The surface that the nanobody covered on its target, a DUF3892 domain-containing protein from Herbaspirillum, consisted of several strands and their adjoining loops. It offered a mixture of aliphatic, aromatic and charged side chains, along with backbone groups available for hydrogen bonding.

Target sequence: MPIIRVITAVNYNKQGNVQYVRWGLANTDTNRWMAAPSESHVIHVLEALKYGEEVWTVFADGDKIVPGPRVQAVKLRPGLKTIALQHPEGEEPAHTLERMAVF

Starting nanobody sequence: EVQLVESGGGLVRAGGSLRLSCAASLRTSSRFVHSIGWFRQDPGKEREFVAAINWNSGSTSYPDSVKGRFTISKDNARNAVYLQMNNLKPEDTAVYYCAVRFLFNSGYDGFDYWGQGTQVTVSS

Co-folded model of the target and the binder:
Amino acid sequence: MPIIRVITAVNYNKQGNVQYVRWGLANTDTNRWMAAPSESHVIHVLEALKYGEEVWTVFADGDKIVPGPRVQAVKLRPGLKTIALQHPEGEEPAHTLERMAVF
Amino acid sequence: EVQLVESGGGLVRAGGSLRLSCAASLRTSSRFVHSIGWFRQDPGKEREFVAAINWNSGSTSYPDSVKGRFTISKDNARNAVYLQMNNLKPEDTAVYYCAVRFLFNSGYDGFDYWGQGTQVTVSS
């Protein structure tokens, strides 16, 4: 499917956990936003992941945008989920959640 | 960081064949790759489009100057792109560059990252 969700920035609460994201819906065949990035509570990202939607990230590289890792749901503690970025095994990741743009 | 490494260049006689390879070191998923292409450039001239392949659909594009002689292909498992060049002519002599176009960027012809190039020389 050529449709993916893309997180462009994250917002942290006072405890240092992701509370909001800025994300949009992109068509990978046309190179266009189908829904421009807007701010949403992280629970909506978790809901999209639950229904099997692909959620990806992007990072800044000067005036360019660099694709980032895929997003997955993880348990923060019993009964509470959050998002994390998938990283290749055996390499130190360059594009980590803490390095994403913040708002 | 994105790195593209070309290989397979060299000296060949007119009418011969070469196969260029482009190994992409992507820290990101190929999901964001819109297309990968080949360009060539003589010293003092502008870069010339040679071939491109859309990463998701597999659609290919060529200018008339190489159509029927050059074939671009990809290997998703190796994150590699190949350019098979047949029936080479002296005017095909150039440095050949591999380039990647990511979504949402607008570099030269939409290609944002470039390899360092590999020399192809076609002798008469």

Residues were numbered sequentially along each chain, without an antibody numbering scheme. All structures and effects on binding were computed, and none was measured. Each variant was made from, and compared with, the best design so far, called the reference. The first reference was the starting nanobody, which could not be placed reliably on the target.

## Arg31Gln

As a variant of the reference, Arg31Gln in CDR1 was predicted to be a weaker binder. The mutation exchanged a long, positively charged side chain for a shorter, neutral amide. Neither design had a dependable binding mode, so no particular contact could be blamed.

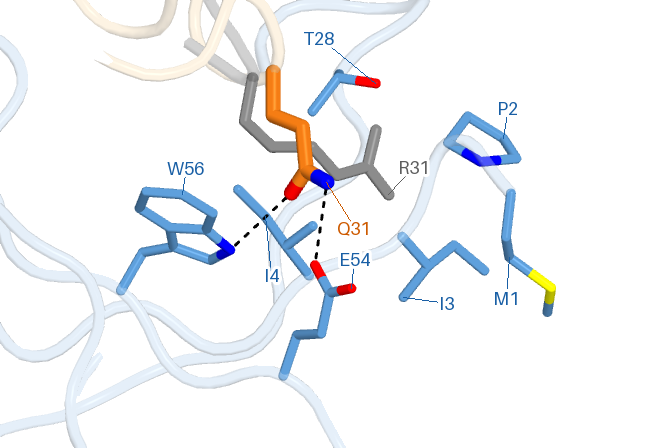
Arg31Gln near target Met1, Ile4, Glu54 and Trp56, with the old side chain in gray, the new one in orange and target residues in blue. Only one of the repeated predictions is pictured each time, with dashes for its possible hydrogen bonds; some don't hold up in repeat predictions, and the text doesn't count them.

## Arg31Phe

The Arg31Phe variant was set against the reference, and its computed binding was inferior. Its placement also remained uncertain. Since neither an amide nor an aromatic ring had replaced arginine successfully, its charge or reach may have mattered.

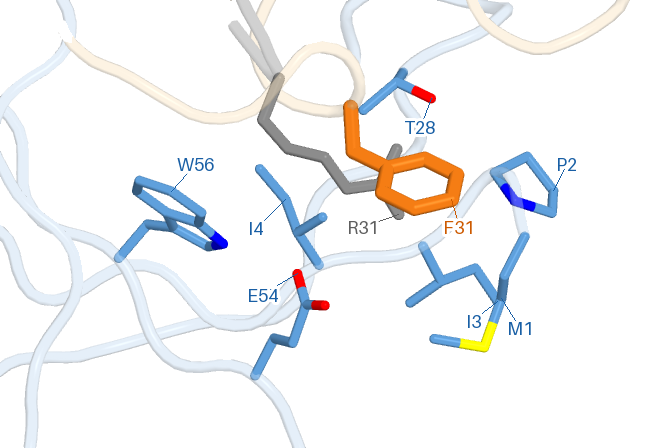
Arg31Phe near target Met1, Ile4, Glu54 and Trp56.

## Thr28Asn and Phe32Tyr

In silico, Thr28Asn and Phe32Tyr together left affinity about the same. These CDR1 mutations introduced an amide and added a hydroxyl to an aromatic ring. No clear interface emerged, and the pair was not retained.

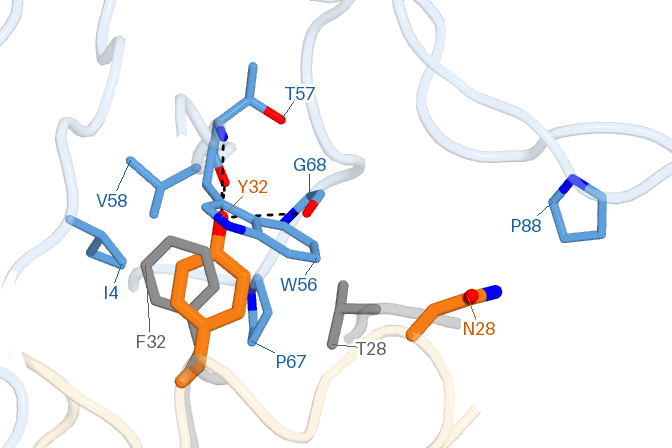
Thr28Asn and Phe32Tyr near target Trp56, Val58, Pro67 and Pro88.

## Arg31Phe and Asn105Gly

The variant combining Arg31Phe with Asn105Gly in CDR3 was modelled to bind less tightly than the reference. Glycine removed a side chain and freed the backbone, but the binding mode stayed unresolved. Arg31Phe had already been unfavorable alone, so little could be concluded about the glycine.

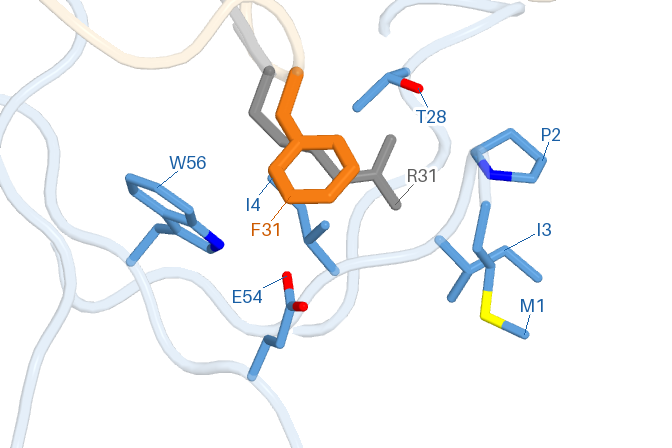
Arg31Phe, one of the two mutations, near target Ile4, Glu54 and Trp56.

## Arg31Glu and Phe32Ile

With Arg31Glu and Phe32Ile in the binder, the complex was expected to be less stable. The first mutation reversed a charge, and the second put a β-branched side chain in place of a ring. Without trustworthy contacts their effects could not be separated, although every variant lacking Arg31 had so far fared worse.

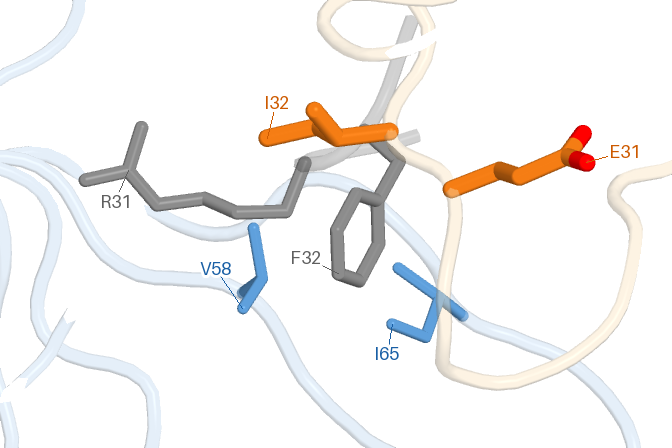
Arg31Glu and Phe32Ile near target Val58 and Ile65, with the old binder laid onto the new pose.

## Phe104Tyr

Relative to the reference, Phe104Tyr in CDR3 seemed to disfavor complex formation in the model. Only a hydroxyl was added, which suggested that extra polarity or length was unwelcome here. The structures were too uncertain to confirm this.

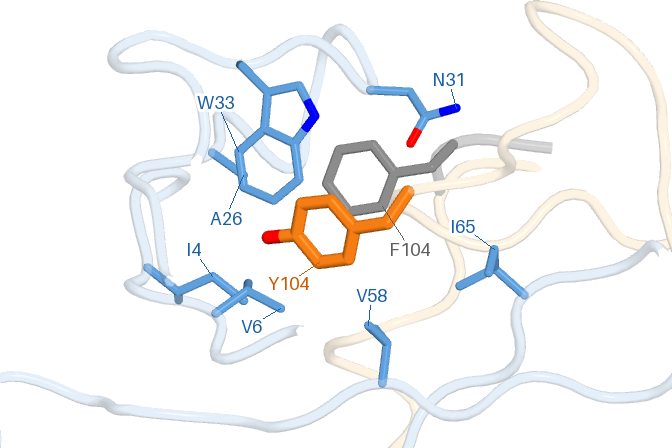
Phe104Tyr near target Val6, Ala26, Trp33 and Ile65.

## Phe104Ile and Asn105Gln

The variant carrying Phe104Ile and Asn105Gln was predicted to be a weaker binder than the reference. It traded a CDR3 ring for a smaller, branched side chain and lengthened the neighboring amide. It did not dock convincingly, and either mutation could have been responsible.

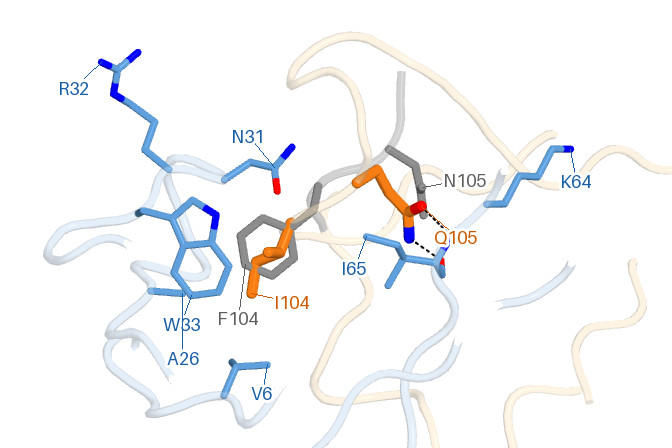
Phe104Ile and Asn105Gln near target Asn31, Trp33, Lys64 and Ile65.

## Asn105Gln

When Asn105Gln alone was set against the reference, its computed binding was essentially indistinguishable. Contacts were still undefined, but tolerance of the longer amide pointed to Phe104Ile as the likelier cause of the previous loss. The starting design remained the reference.

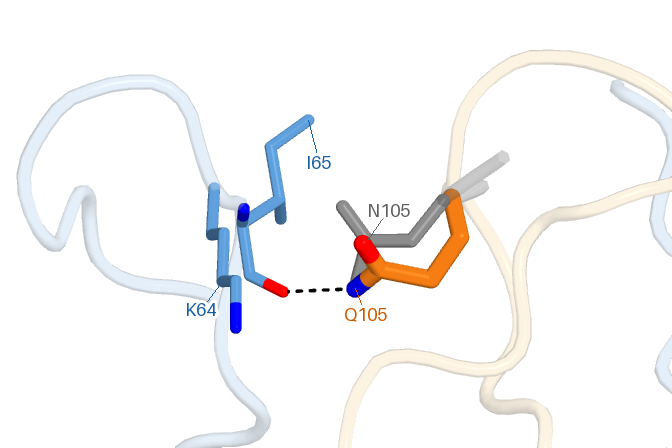
Asn105Gln near target Lys64 and Ile65.

## Phe32Leu

In silico, Phe32Leu raised affinity for the target. A well-defined complex appeared for the first time, with the binder's Leu32 nestled against target Trp56 and Pro67. Leucine, nonpolar but smaller and more flexible than phenylalanine, probably fitted between these two rings more readily. This variant became the reference.

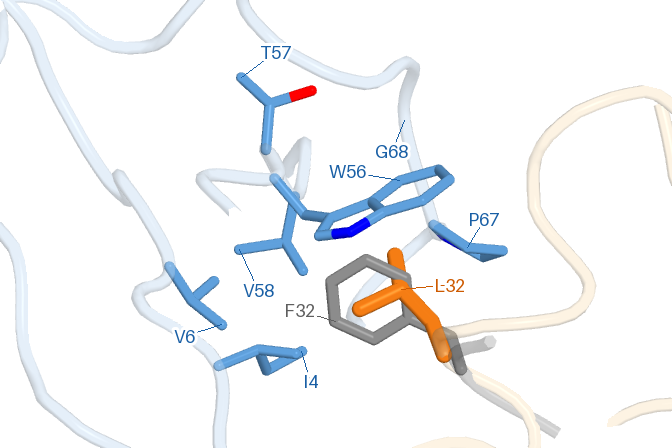
Phe32Leu near target Trp56, Val58 and Pro67.

## Leu32Tyr and Asn54Asp

The variant with Leu32Tyr and the CDR2 mutation Asn54Asp was modelled to bind far less tightly than the reference. In the reference, Leu32 lay against target Trp56 and Pro67, and Asn54 hydrogen-bonded to the backbone of target Asp29. After mutation, the binder could no longer be positioned with confidence.

Tyrosine may have been too bulky, while aspartate lacked asparagine's side-chain donor and would have brought negative charge close to Asp29. Either could have unsettled the interface.

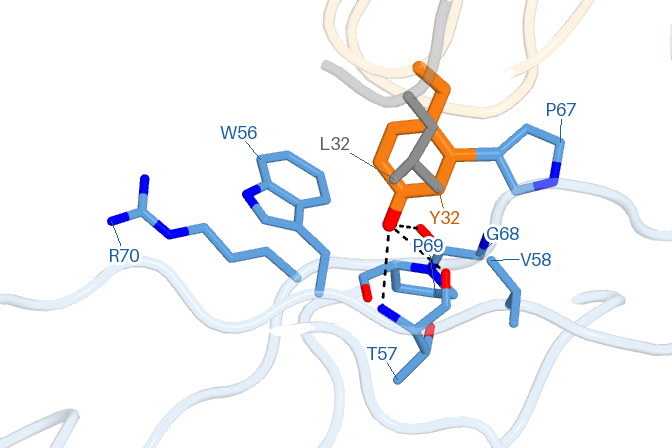
Leu32Tyr near target Trp56, Val58 and Pro67.

## Ser35Ala and Asp112Asn

Once the binder acquired Ser35Ala in CDR1 and Asp112Asn in CDR3, the complex was expected to be much more stable. Position 35 made no persistent target contact in either form. Asp112 had formed a backbone hydrogen bond to target Lys64, whereas Asn112 only grazed Lys64 and Val66.

The new contacts arose elsewhere in CDR3: Phe104 settled against target Val58 and Ile65, and Asn105 gained a backbone hydrogen bond to target Asn31. The benefit was thus probably indirect, perhaps through a better-seated loop, and could not be assigned to one mutation. Both were carried into the new reference.

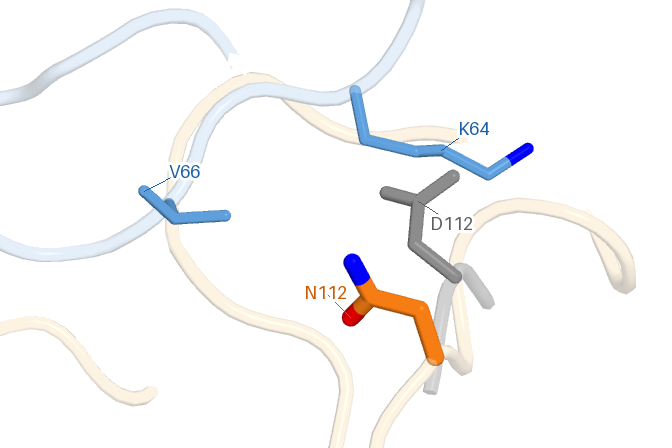
Asp112Asn near target Lys64 and Val66.

## Arg31His and Phe102Ser

Relative to the reference, Arg31His with Phe102Ser in CDR3 seemed to disfavor complex formation strongly in the model. The binder's Arg31 had formed a salt bridge with target Glu54, hydrogen-bonded to the Met1 backbone, and lain along Ile4, Glu54 and Trp56. Histidine, shorter and mostly neutral, kept only the Trp56 contact.

Ser102 still touched target Pro67, as phenylalanine had, and added a hydrogen bond to the Ile65 backbone, but offered much less nonpolar surface. The binder's Phe104 also lost contact with target Val6. Both mutations plausibly contributed.

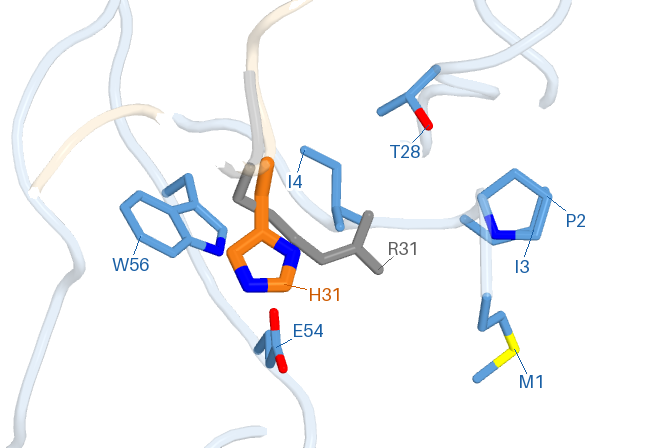
Arg31His near target Met1, Ile4, Glu54 and Trp56.

## Ser57Gly and Ser106Thr

The variant carrying Ser57Gly in CDR2 and Ser106Thr in CDR3 was predicted to be a stronger binder than the reference. Gly57 preserved the backbone hydrogen bond to target Asp29, which needed no side chain. Thr106 brushed target Asn31, where serine had made no lasting contact, while the binder's Phe104 lost its contact with target Val58. These small changes did not clearly explain the gain. Both mutations entered the reference.

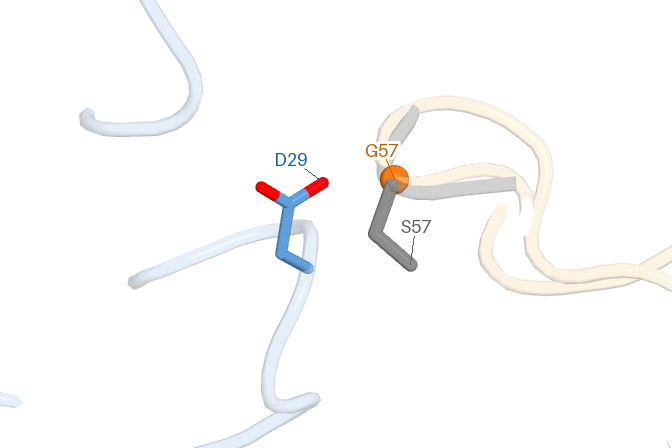
Ser57Gly beside target Asp29.

## Arg31Asn and Tyr113His

The variant with Arg31Asn and the CDR3 mutation Tyr113His was set against the reference, and its computed binding was far inferior. The binder's new Asn31 still touched target Trp56 and hydrogen-bonded to Glu54, but the salt bridge and the contacts with Met1 and Ile4 were gone. His113 gave up tyrosine's light contact with target Val66 and Pro67, while the binder's Asn56 gained one with target Pro2.

Given the earlier results at position 31, losing arginine was the likelier cause, though it was not isolated here.

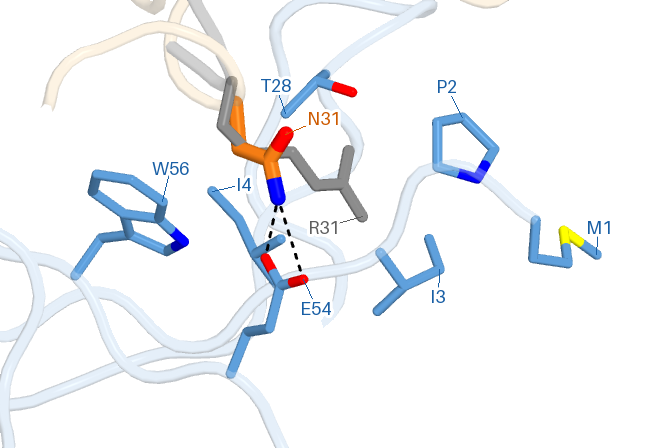
Arg31Asn near target Met1, Ile4, Glu54 and Trp56.

## Phe102Asn

In silico, Phe102Asn lowered affinity sharply. Asparagine remained against target Pro67, but a small polar amide was presumably a poor substitute for an aromatic face, which stacks favorably on proline. Elsewhere, the binder's Arg31 lost contact with target Ile4, its Asp109 lost a backbone hydrogen bond to target Lys64, and its Phe104 regained target Val58.

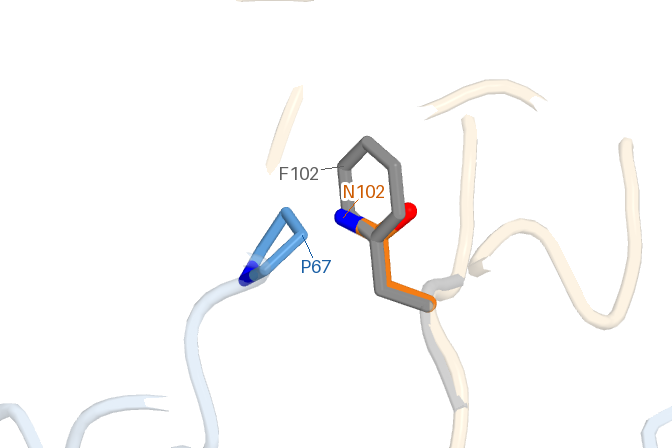
Phe102Asn beside target Pro67.

## Phe102Asp and Leu103Asp

The variant with Phe102Asp and Leu103Asp was modelled to bind far less tightly than the reference. The original CDR3 side chains had rested on target Pro67 and Thr28, respectively, and without them no credible binding mode remained. Placing two adjacent carboxylates at these sites probably sacrificed nonpolar contact and made the loop costly to strip of water.

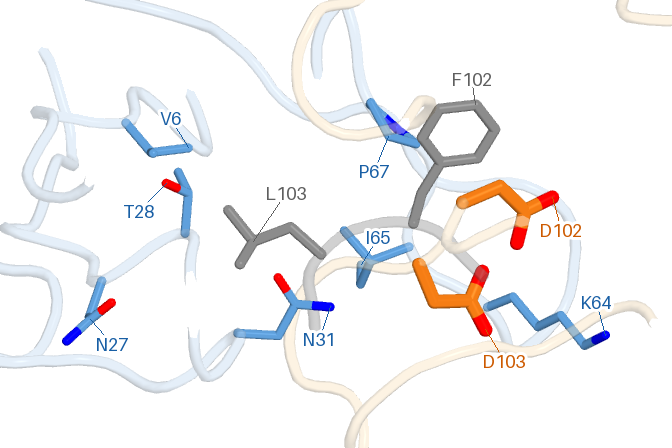
Phe102Asp and Leu103Asp near target Thr28, Asn31, Ile65 and Pro67.

## Phe102Leu

With Phe102Leu in the binder, the complex was expected to be much less stable. Leucine kept the contact with target Pro67 and also reached Val66. The binder's Leu32 gained target Val58, while its Arg31 and Asn105 lost their packing against target Ile4 and Ile65, respectively.

Because this mutation preserved hydrophobicity, it suggested that position 102 depended on the size or flat shape of the aromatic ring. The results with serine, asparagine and aspartate agreed with that reading.

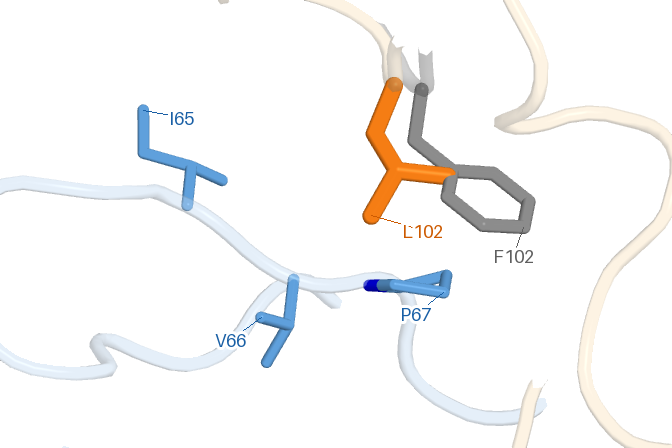
Phe102Leu near target Ile65, Val66 and Pro67.

## Phe104Leu and Asn112His

Relative to the reference, Phe104Leu with Asn112His seemed to leave modelled complex formation about unchanged. Leu104 kept the backbone hydrogen bond to target Asn31 and the contact with Trp33, but no longer reached Ala26 or Ile65. His112 lay against target Lys64 as Asn112 had in the reference, and the binder's Tyr113 joined it there, perhaps offsetting the losses. The pair was not retained.

The binder's Arg31 again lost target Ile4, and its Asp109 lost the hydrogen bond to target Lys64. Their loss here without evident cost made these contacts unlikely explanations for the results at position 102.

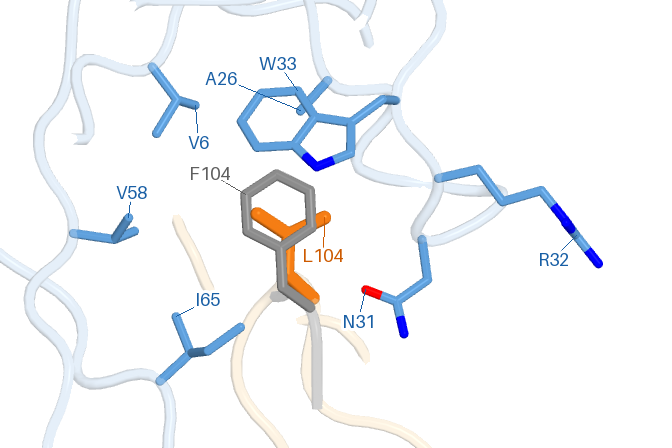
Phe104Leu near target Ala26, Asn31, Trp33 and Ile65.

## What the target favored

The best design overall carried Phe32Leu, Ser35Ala, Ser57Gly, Ser106Thr and Asp112Asn. It had a confidently modelled interface and was predicted to bind far better than the starting nanobody.

Final nanobody sequence: EVQLVESGGGLVRAGGSLRLSCAASLRTSSRLVHAIGWFRQDPGKEREFVAAINWNGGSTSYPDSVKGRFTISKDNARNAVYLQMNNLKPEDTAVYYCAVRFLFNTGYDGFNYWGQGTQVTVSS

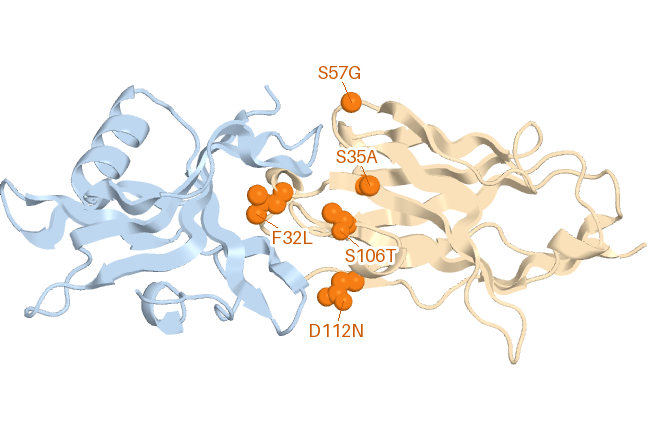
The final complex, with the target in pale blue, the binder in pale orange and side chains that differ from the start as orange spheres.

The predictions favored three binder side chains above all. Arg31 supplied a long, positive group that paired with target Glu54 and reached the Met1 backbone. Leu32 provided a medium-sized aliphatic group between target Trp56 and Pro67, and Phe102 set an aromatic ring against that same proline.

Nonpolar residues at binder positions 103 and 104 covered target Thr28 and the Ala26, Trp33 and Ile65 patch. Position 104 appeared sensitive to shape and polarity: leucine was tolerated alongside Asn112His, whereas tyrosine, and probably isoleucine, were unfavorable in the starting design. Hydrogen bonds involving the backbone tied binder His34 and Gly57 to target Asp29, and binder Phe104 and Asn105 to target Asn31. A salt bridge from binder Arg27 to target Glu91 was present but untested. Ala35 with Asn112, and Gly57 with Thr106, were supported only as pairs.

The predictions argued against replacing Arg31, returning to an aromatic residue at position 32, or putting a smaller, nonaromatic side chain at position 102. Variants that introduced acidic residues at binder positions 31, 54, 102 or 103 were also disfavored, although none tested such a mutation alone.